The starting design is an antibody Fv that rests mainly on its heavy-chain loops against a helix-turn-helix domain-containing protein from Pseudomonas. Its structure, like every structure and binding verdict here, comes from computation and not from experiment.

Target sequence: MTVQDLLKALIDKGFLQREIAKEVGVTQPTIHRALKGSSVSYELGKAIERLVERVELAEQRDDNHGANDSPACHSEAVL

Starting design: VH: QVQLKQSGPGLVQPSQSLSITCTVSGFSLAIQAMHWVRQSPGKGLEWLGVILIMDATNYNTPFTSRLSINKDNSKSQVFFKMNSLQSNDTAIYYCARAKGVGRGGFYYWGQGTLVTVSA VL: DILLTQSPVILSVSPGERVSFSCRASQSIDKYLHWYQQRTNGSPRLLIKYATESADGIPSRFSGSGSGTDFTLSINSVESEDIADYYCQQDYNDQDTFGAGTKLELK

Backbone model:
Amino acid sequence: MTVQDLLKALIDKGFLQREIAKEVGVTQPTIHRALKGSSVSYELGKAIERLVERVELAEQRDDNHGANDSPACHSEAVL
Amino acid sequence: QVQLKQSGPGLVQPSQSLSITCTVSGFSLAIQAMHWVRQSPGKGLEWLGVILIMDATNYNTPFTSRLSINKDNSKSQVFFKMNSLQSNDTAIYYCARAKGVGRGGFYYWGQGTLVTVSA
Amino acid sequence: DILLTQSPVILSVSPGERVSFSCRASQSIDKYLHWYQQRTNGSPRLLIKYATESADGIPSRFSGSGSGTDFTLSINSVESEDIADYYCQQDYNDQDTFGAGTKLELK
Repeated sequence: MTVQDLLKALIDKGFLQREIAKEVGVTQPTIHRALKGSSVSYELGKAIERLVERVELAEQRDDNHGANDSPACHSEAVL
Repeated sequence: QVQLKQSGPGLVQPSQSLSITCTVSGFSLAIQAMHWVRQSPGKGLEWLGVILIMDATNYNTPFTSRLSINKDNSKSQVFFKMNSLQSNDTAIYYCARAKGVGRGGFYYWGQGTLVTVSA
Repeated sequence: DILLTQSPVILSVSPGERVSFSCRASQSIDKYLHWYQQRTNGSPRLLIKYATESADGIPSRFSGSGSGTDFTLSINSVESEDIADYYCQQDYNDQDTFGAGTKLELK
């Protein structure tokens, strides 16, 4: 929910801080400070939210790619 | 199984543009950065640039004025374009990606596209 | 740009010998150094990532060491299939660079 929580979620998915920084158009120190709880601009917070949303939607669409991890993938095959 | 398949012309006239398409399968472009690397006898391996998850690009500095990388996530395609080719741009061009969502070196490489710029 | 200097240019060894490849960075790159093998007519193959971590499917005779500016790739007992060019690559900053390579050949 917070920007700090969103950044932690990206780190958990395998992003480096400077990779996040490149994606959202800021410096790596800016991402580091935000991870430590510093306030962020509205525009940076919005960009981080869009990145997280994009990653989550892609993971949902990539069900066949991750099917080996989930027993509930039977209903995902729509032709 | 991740695959990167390249297409595009092999012979290019001087000062023309190069276009290569990298078609991917086995993963989503929406969560993977895609890189381009070339290999030439004169300069060896050169990183050319990357297109990031959110479509931002970052190019190797000397190529900034003539390089354009785009993608279409719905078609699983990455498009490489380089303008104003000269003979020293003769090289094998590769698309590549890391294994995970982040970095860690390039696990997956396209088969390469030999580009020859005629005299 | 971060310059990666590989040495020597050529390594000539007999089968079964231990060999080491050197890569030096012009500034500290922490652990963000990766090693590749390239056989004749092949695409590069990732061997070692993050200086020390073996990539999937890489034989245990390959190992990496170092951090900061000085990095080493080692093959503890060279086999004929190891004849190739070897490259280091850094992705520490937003301008990836490669070393010029070291050629491994058999005596």

H: marks the heavy chain and L: the light chain, each numbered sequentially, without an antibody numbering scheme. Unprefixed residues belong to the target. Each mutant is built on and compared with the parent, the best design so far.

In CDR-H1, H:I31 lies against A58. In CDR-H2, H:L52 leans on E23, the backbones of H:I53 and H:M54 hydrogen-bond to E23, and H:I53 also bonds to R54, while H:M54 reaches L51. In CDR-H3, H:V101 meets F15, and H:R103 lies along L16 and forms a salt bridge with E19.

Q: Evaluate H:L52N with H:V101L and L:Y92L: better binder, worse binder, or equivalent?

A: A worse binder, by prediction. H:L52, beside E23, turns polar, and H:V101, against F15, grows longer, while L:Y92 in CDR-L3 has no stable contact to lose. The mutant cannot be placed reliably, so its contacts do not single out a cause.

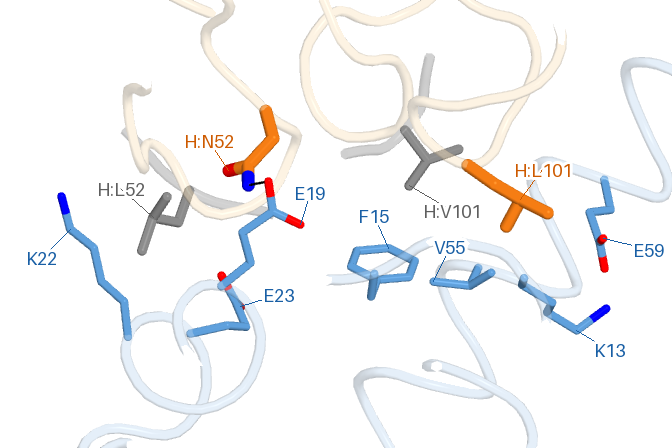
H:V101L and H:L52N near F15, E19 and E23, with old side chains gray, new ones orange and target residues blue. These views use one predicted model apiece and draw its polar contacts as dashes; the text counts only contacts that most of the models share.

Q: Is the H:A30T, H:R103K mutant a weaker or stronger partner for the target?

A: Weaker, the model suggests. H:A30 only grazes R54, whereas H:R103 engages L16 and E19. Lysine keeps the charge but may replace arginine's broad hydrogen-bonding tip poorly. With two edits and an uncertain structure, that remains a guess.

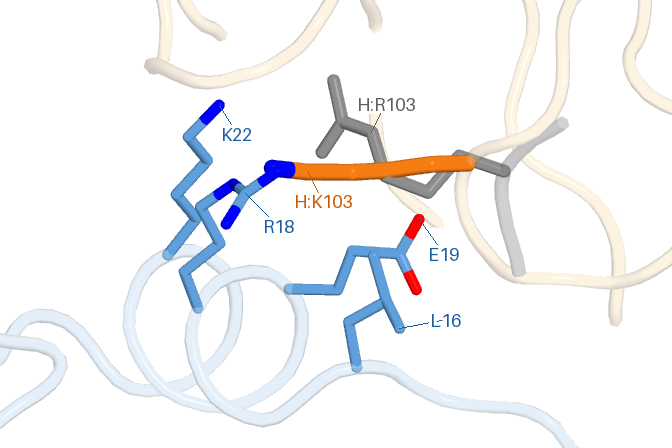
H:R103K laid onto the parent's pose, near L16, R18, E19 and K22.

Q: Where does H:N58T with H:G104H and L:Y92L land relative to the parent?

A: Above it in predicted binding, and all three edits carry forward. Neither heavy-chain position holds the target before or after, and L:L92 merely brushes R18. The binder repositions, gaining a salt bridge from L:D94 to K22 as H:R103 leaves L16. The benefit may be indirect, and no single edit can claim it.

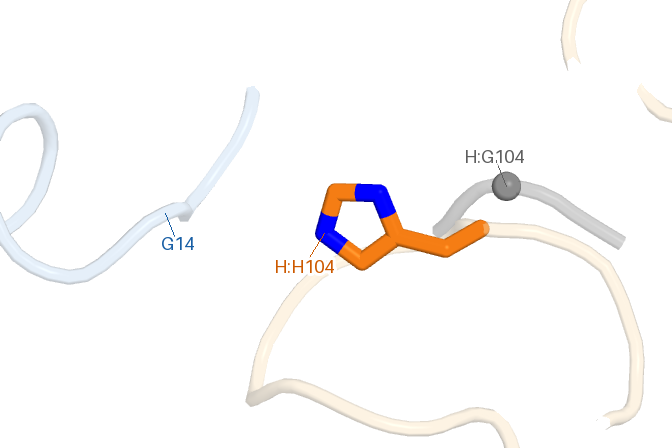
H:G104H, with the target's G14.

Q: Is H:S28L with H:G102S and L:L92I predicted to bind more tightly than the parent?

A: No, about as tightly, so the parent stays. Position H:28 trades a backbone hydrogen bond to D62 for contact with A58, still touching D62, while H:I31 loses A58. H:S102 skims E19 as the glycine does, and L:I92 drops the faint touch on R18. Gains and losses seem to cancel.

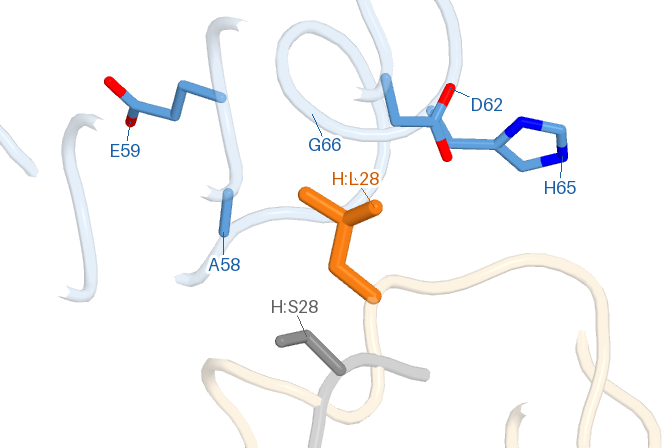
H:S28L, near A58, E59 and D62.

Q: Evaluate H:G102N: better binder, worse binder, or equivalent?

A: Equivalent, as modelled, and not kept. A glancing contact with E19 becomes one with K13. As the binder resettles, H:A30 and H:I53 gain contacts with R54, but H:I53 leaves F15 and H:R103 loses a backbone bond to E19. The interface appears rearranged without net benefit.

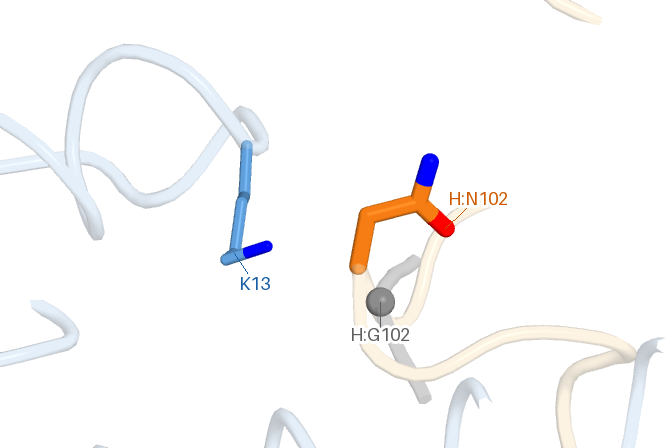
H:G102N near K13, with the parent laid onto the new pose.

Q: Is the H:H104F mutant a weaker or stronger partner?

A: Weaker, in the prediction. This CDR-H3 histidine has no persistent target contact in the parent, and the mutant has no dependable placement, so contacts do not explain the loss. Phenylalanine keeps a ring but cannot hydrogen-bond through it, which might matter here.

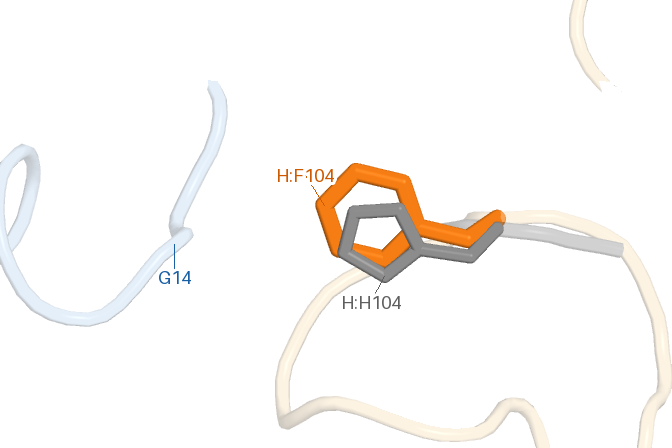
H:H104F laid onto the parent's pose, near G14.

Q: Where does H:F27L with H:S28I and H:L52I land relative to the parent?

A: Far below it, by computation. In the parent, H:F27 grazes D62, H:S28 bonds to it through the backbone, and H:L52 spans K22 and E23. Two of the replacements branch right next to the backbone and could strain their loops, but the mutant's structure is too uncertain to tell.

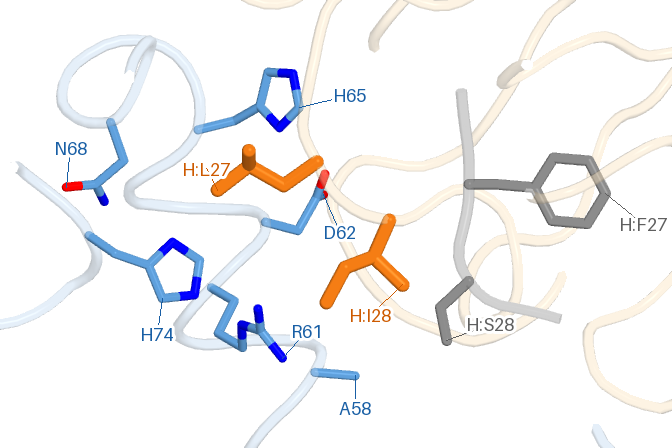
H:S28I and H:F27L, near A58, R61 and D62.

Q: Is H:T58D expected to bind more tightly than the parent?

A: No, about as tightly, and it is set aside. The CDR-H2 threonine makes no lasting contact, while aspartate forms a salt bridge with K22. Exposed charge pairs often barely repay the cost of shedding water, which may be why this one adds no clear benefit.

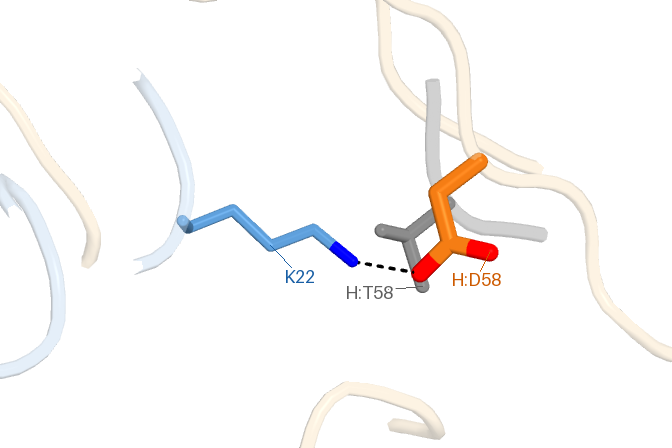
H:T58D, with K22.

Q: Evaluate H:I31V with H:I53V and H:G102D: better binder, worse binder, or equivalent?

A: A worse binder, as computed. Both isoleucines lose a carbon where they meet nonpolar surface, H:I31 at V55 and A58, and H:I53 at F15. Position H:102 gains a negative charge near acidic E19. Looser packing or repulsion could each hurt, but no trustworthy structure emerges to separate them.

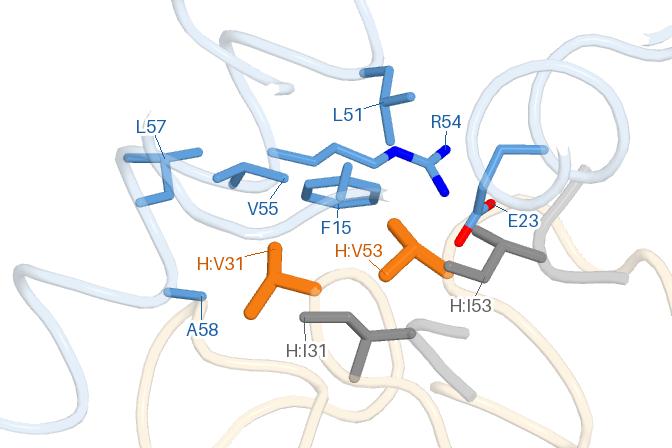
H:I53V and H:I31V, near F15, E23, R54, V55 and A58.

Q: Is the H:A56P mutant a weaker or stronger partner?

A: Stronger, the model indicates, and it becomes the parent. Alanine has no regular contact, whereas proline settles against K22 and E23. Its ring probably adds surface and stiffens CDR-H2. With the accompanying movement, L:D94 gains a salt bridge to R18, while H:I31 leaves V55 and L:Y32 leaves R18.

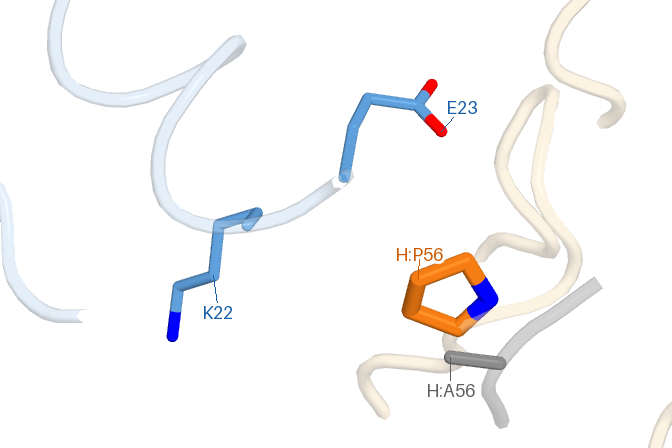
H:A56P, with K22 and E23.

Q: Where does H:I31F with H:L52V land relative to the parent?

A: Far below it in predicted binding. H:I31 fits against R54 and A58, where a ring may be too bulky. H:L52 covers K22 and E23, which valine may be too short to reach. The mutant's position is unresolved, leaving both explanations open.

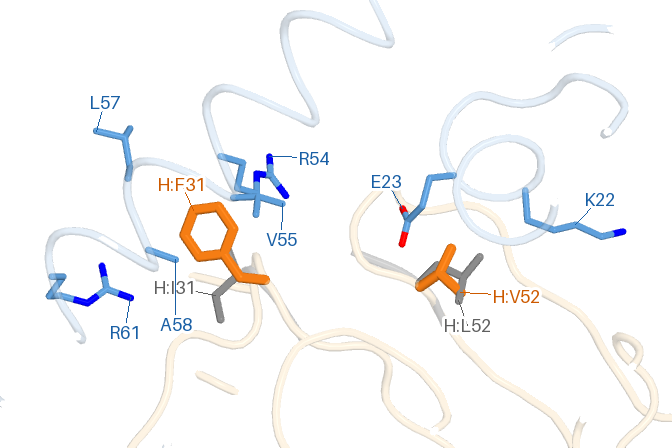
H:I31F and H:L52V laid onto the parent's pose, near K22, E23, R54 and A58.

Q: Is H:A33M with H:L52F predicted to bind more tightly than the parent?

A: Yes, more tightly, and both edits are kept. H:M33 reaches F15 and E19, where alanine makes no firm contact. H:F52 retains K22 and E23 and adds E19. These charged residues have nonpolar stems that large side chains can cover, a plausible source of the pair's gain. The backbone of H:T57 also bonds to K22, though L:D94 loses its bridge to R18.

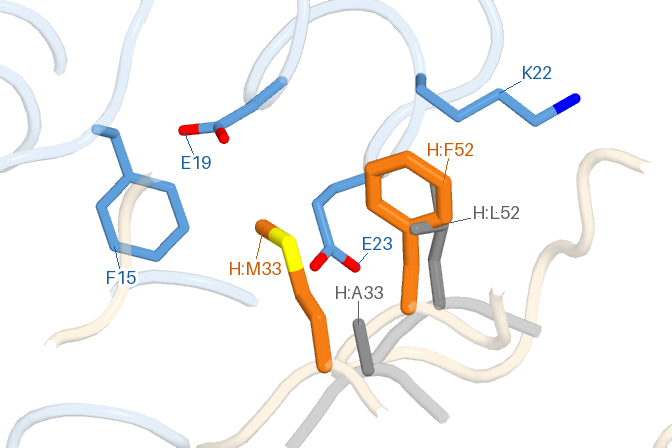
H:L52F and H:A33M, with F15, E19, K22 and E23.

Q: Evaluate H:F52T with L:K49R: better binder, worse binder, or equivalent?

A: A much worse binder, by prediction. Threonine keeps only E19 of the ring's three partners. The binder moves, H:I53 loses its backbone bond to E23, and H:M54 leaves L51 and R54. New links elsewhere, including H:R97 to D62, do not compensate. Framework position L:49 stays clear of the target with either residue, so the lost ring is the likelier cause, though it is not tested alone.

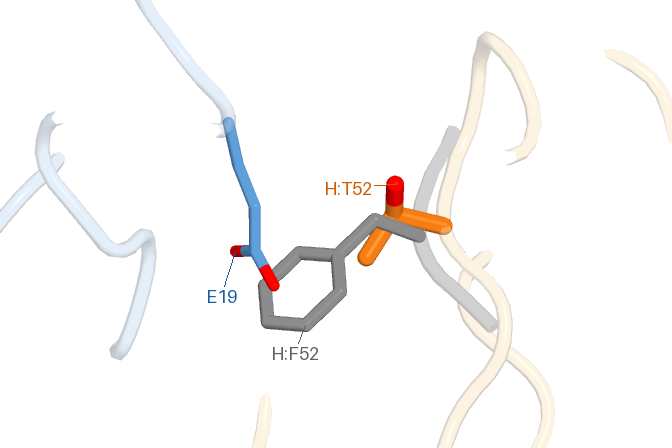
H:F52T near E19, with the parent laid onto the new pose.

Q: Is the H:Q32Y mutant a weaker or stronger partner?

A: Stronger, as modelled, and it carries forward. The CDR-H1 glutamine holds nothing consistently, while the longer tyrosine hydrogen-bonds to D62. This anchor may help seat the other loops: H:I53 gains L51, H:V101 gains V55, and H:G102 bonds backbone to backbone with F15. H:P56 gives up E23.

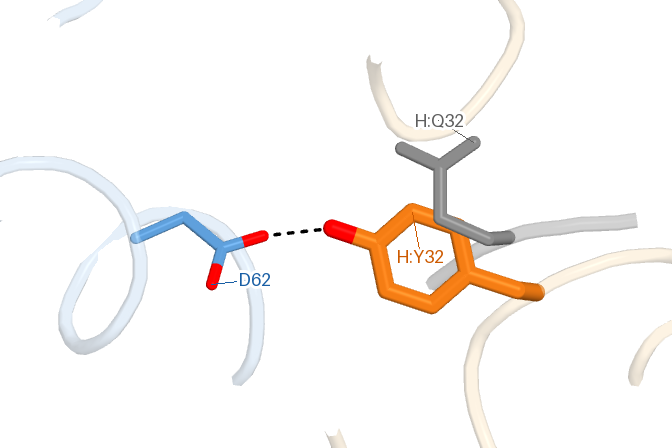
H:Q32Y, with D62.

Q: Where does L:Y32A land relative to the parent?

A: Far below it, by computation. This CDR-L1 tyrosine lies across L16 and A77, and alanine holds neither. CDR-H3 also loses the links from H:G102 to F15, H:R103 to D69 and H:H104 to E19. The ring seems both to cover nonpolar surface and to support the neighbouring loop.

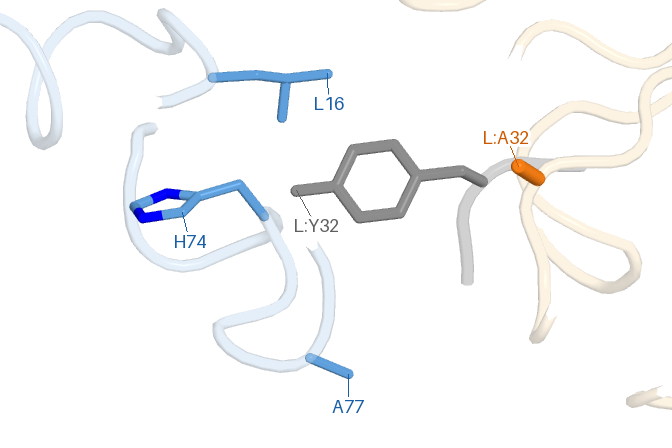
L:Y32A, near L16, H74 and A77.

Q: Is L:K49R expected to bind more tightly than the parent?

A: No, less tightly. In this parent L:K49 forms a salt bridge with D69, and arginine keeps it. Yet CDR-H3 loses those same links to F15, D69 and E19, and H:R103 approaches the like-charged R18, despite new contacts with E19 and G14. Arginine's larger tip may disturb the fit here.

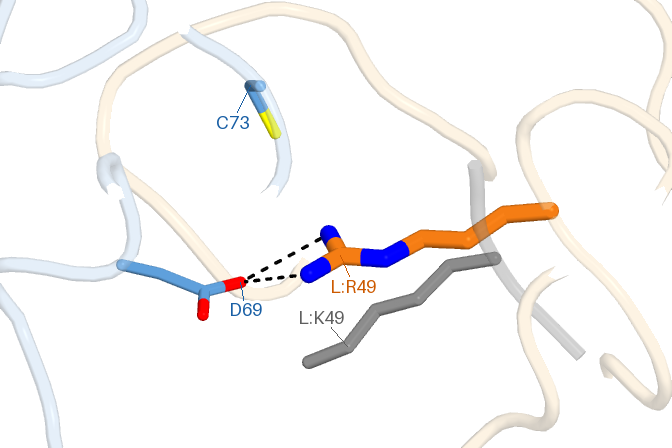
L:K49R, with D69 and C73.

The best design overall is the H:Q32Y mutant, which also carries H:A33M, H:L52F, H:A56P, H:N58T, H:G104H and L:Y92L. It is predicted to bind far better than the start, with a confidently modelled interface.

Final design: VH: QVQLKQSGPGLVQPSQSLSITCTVSGFSLAIYMMHWVRQSPGKGLEWLGVIFIMDPTTYNTPFTSRLSINKDNSKSQVFFKMNSLQSNDTAIYYCARAKGVGRHGFYYWGQGTLVTVSA VL: DILLTQSPVILSVSPGERVSFSCRASQSIDKYLHWYQQRTNGSPRLLIKYATESADGIPSRFSGSGSGTDFTLSINSVESEDIADYYCQQDLNDQDTFGAGTKLELK

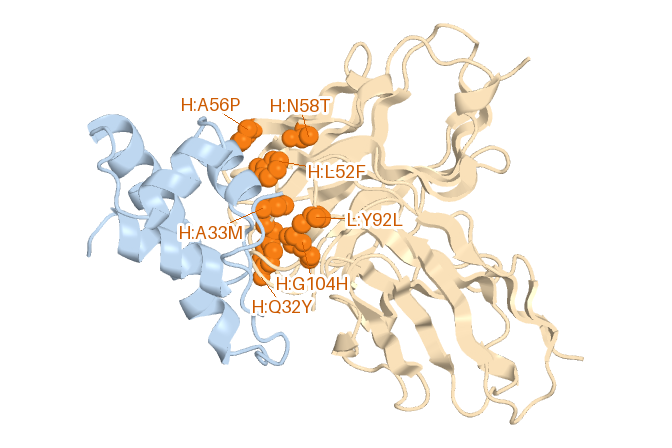
The whole final complex, with the target pale blue, the binder pale orange and side chains that differ from the start as orange spheres.

For this target, the predictions favor broad, mostly nonpolar cover over F15 and the stems of E19, K22 and E23, supplied by H:M33, H:F52 and H:P56. Next to these, H:I31, H:I53, H:M54 and H:V101 line L51, R54, V55 and A58, while CDR-H2 backbone groups bond to K22, E23 and R54. L:Y32 provides a ring over L16 and A77.

The favored polar partners are H:Y32 for D62, H:H104 for E19, lysine at L:49 for D69, and the CDR-L3 backbone for R18. An added salt bridge from H:58 to K22 brings no clear gain.

The predictions argue against alanine at L:32, arginine at L:49 and phenylalanine at H:104, each tested alone. Small, polar or beta-branched replacements at H:52, resizing H:I31 or H:I53, and replacing H:R103 also look unfavorable, though those are seen only alongside other edits.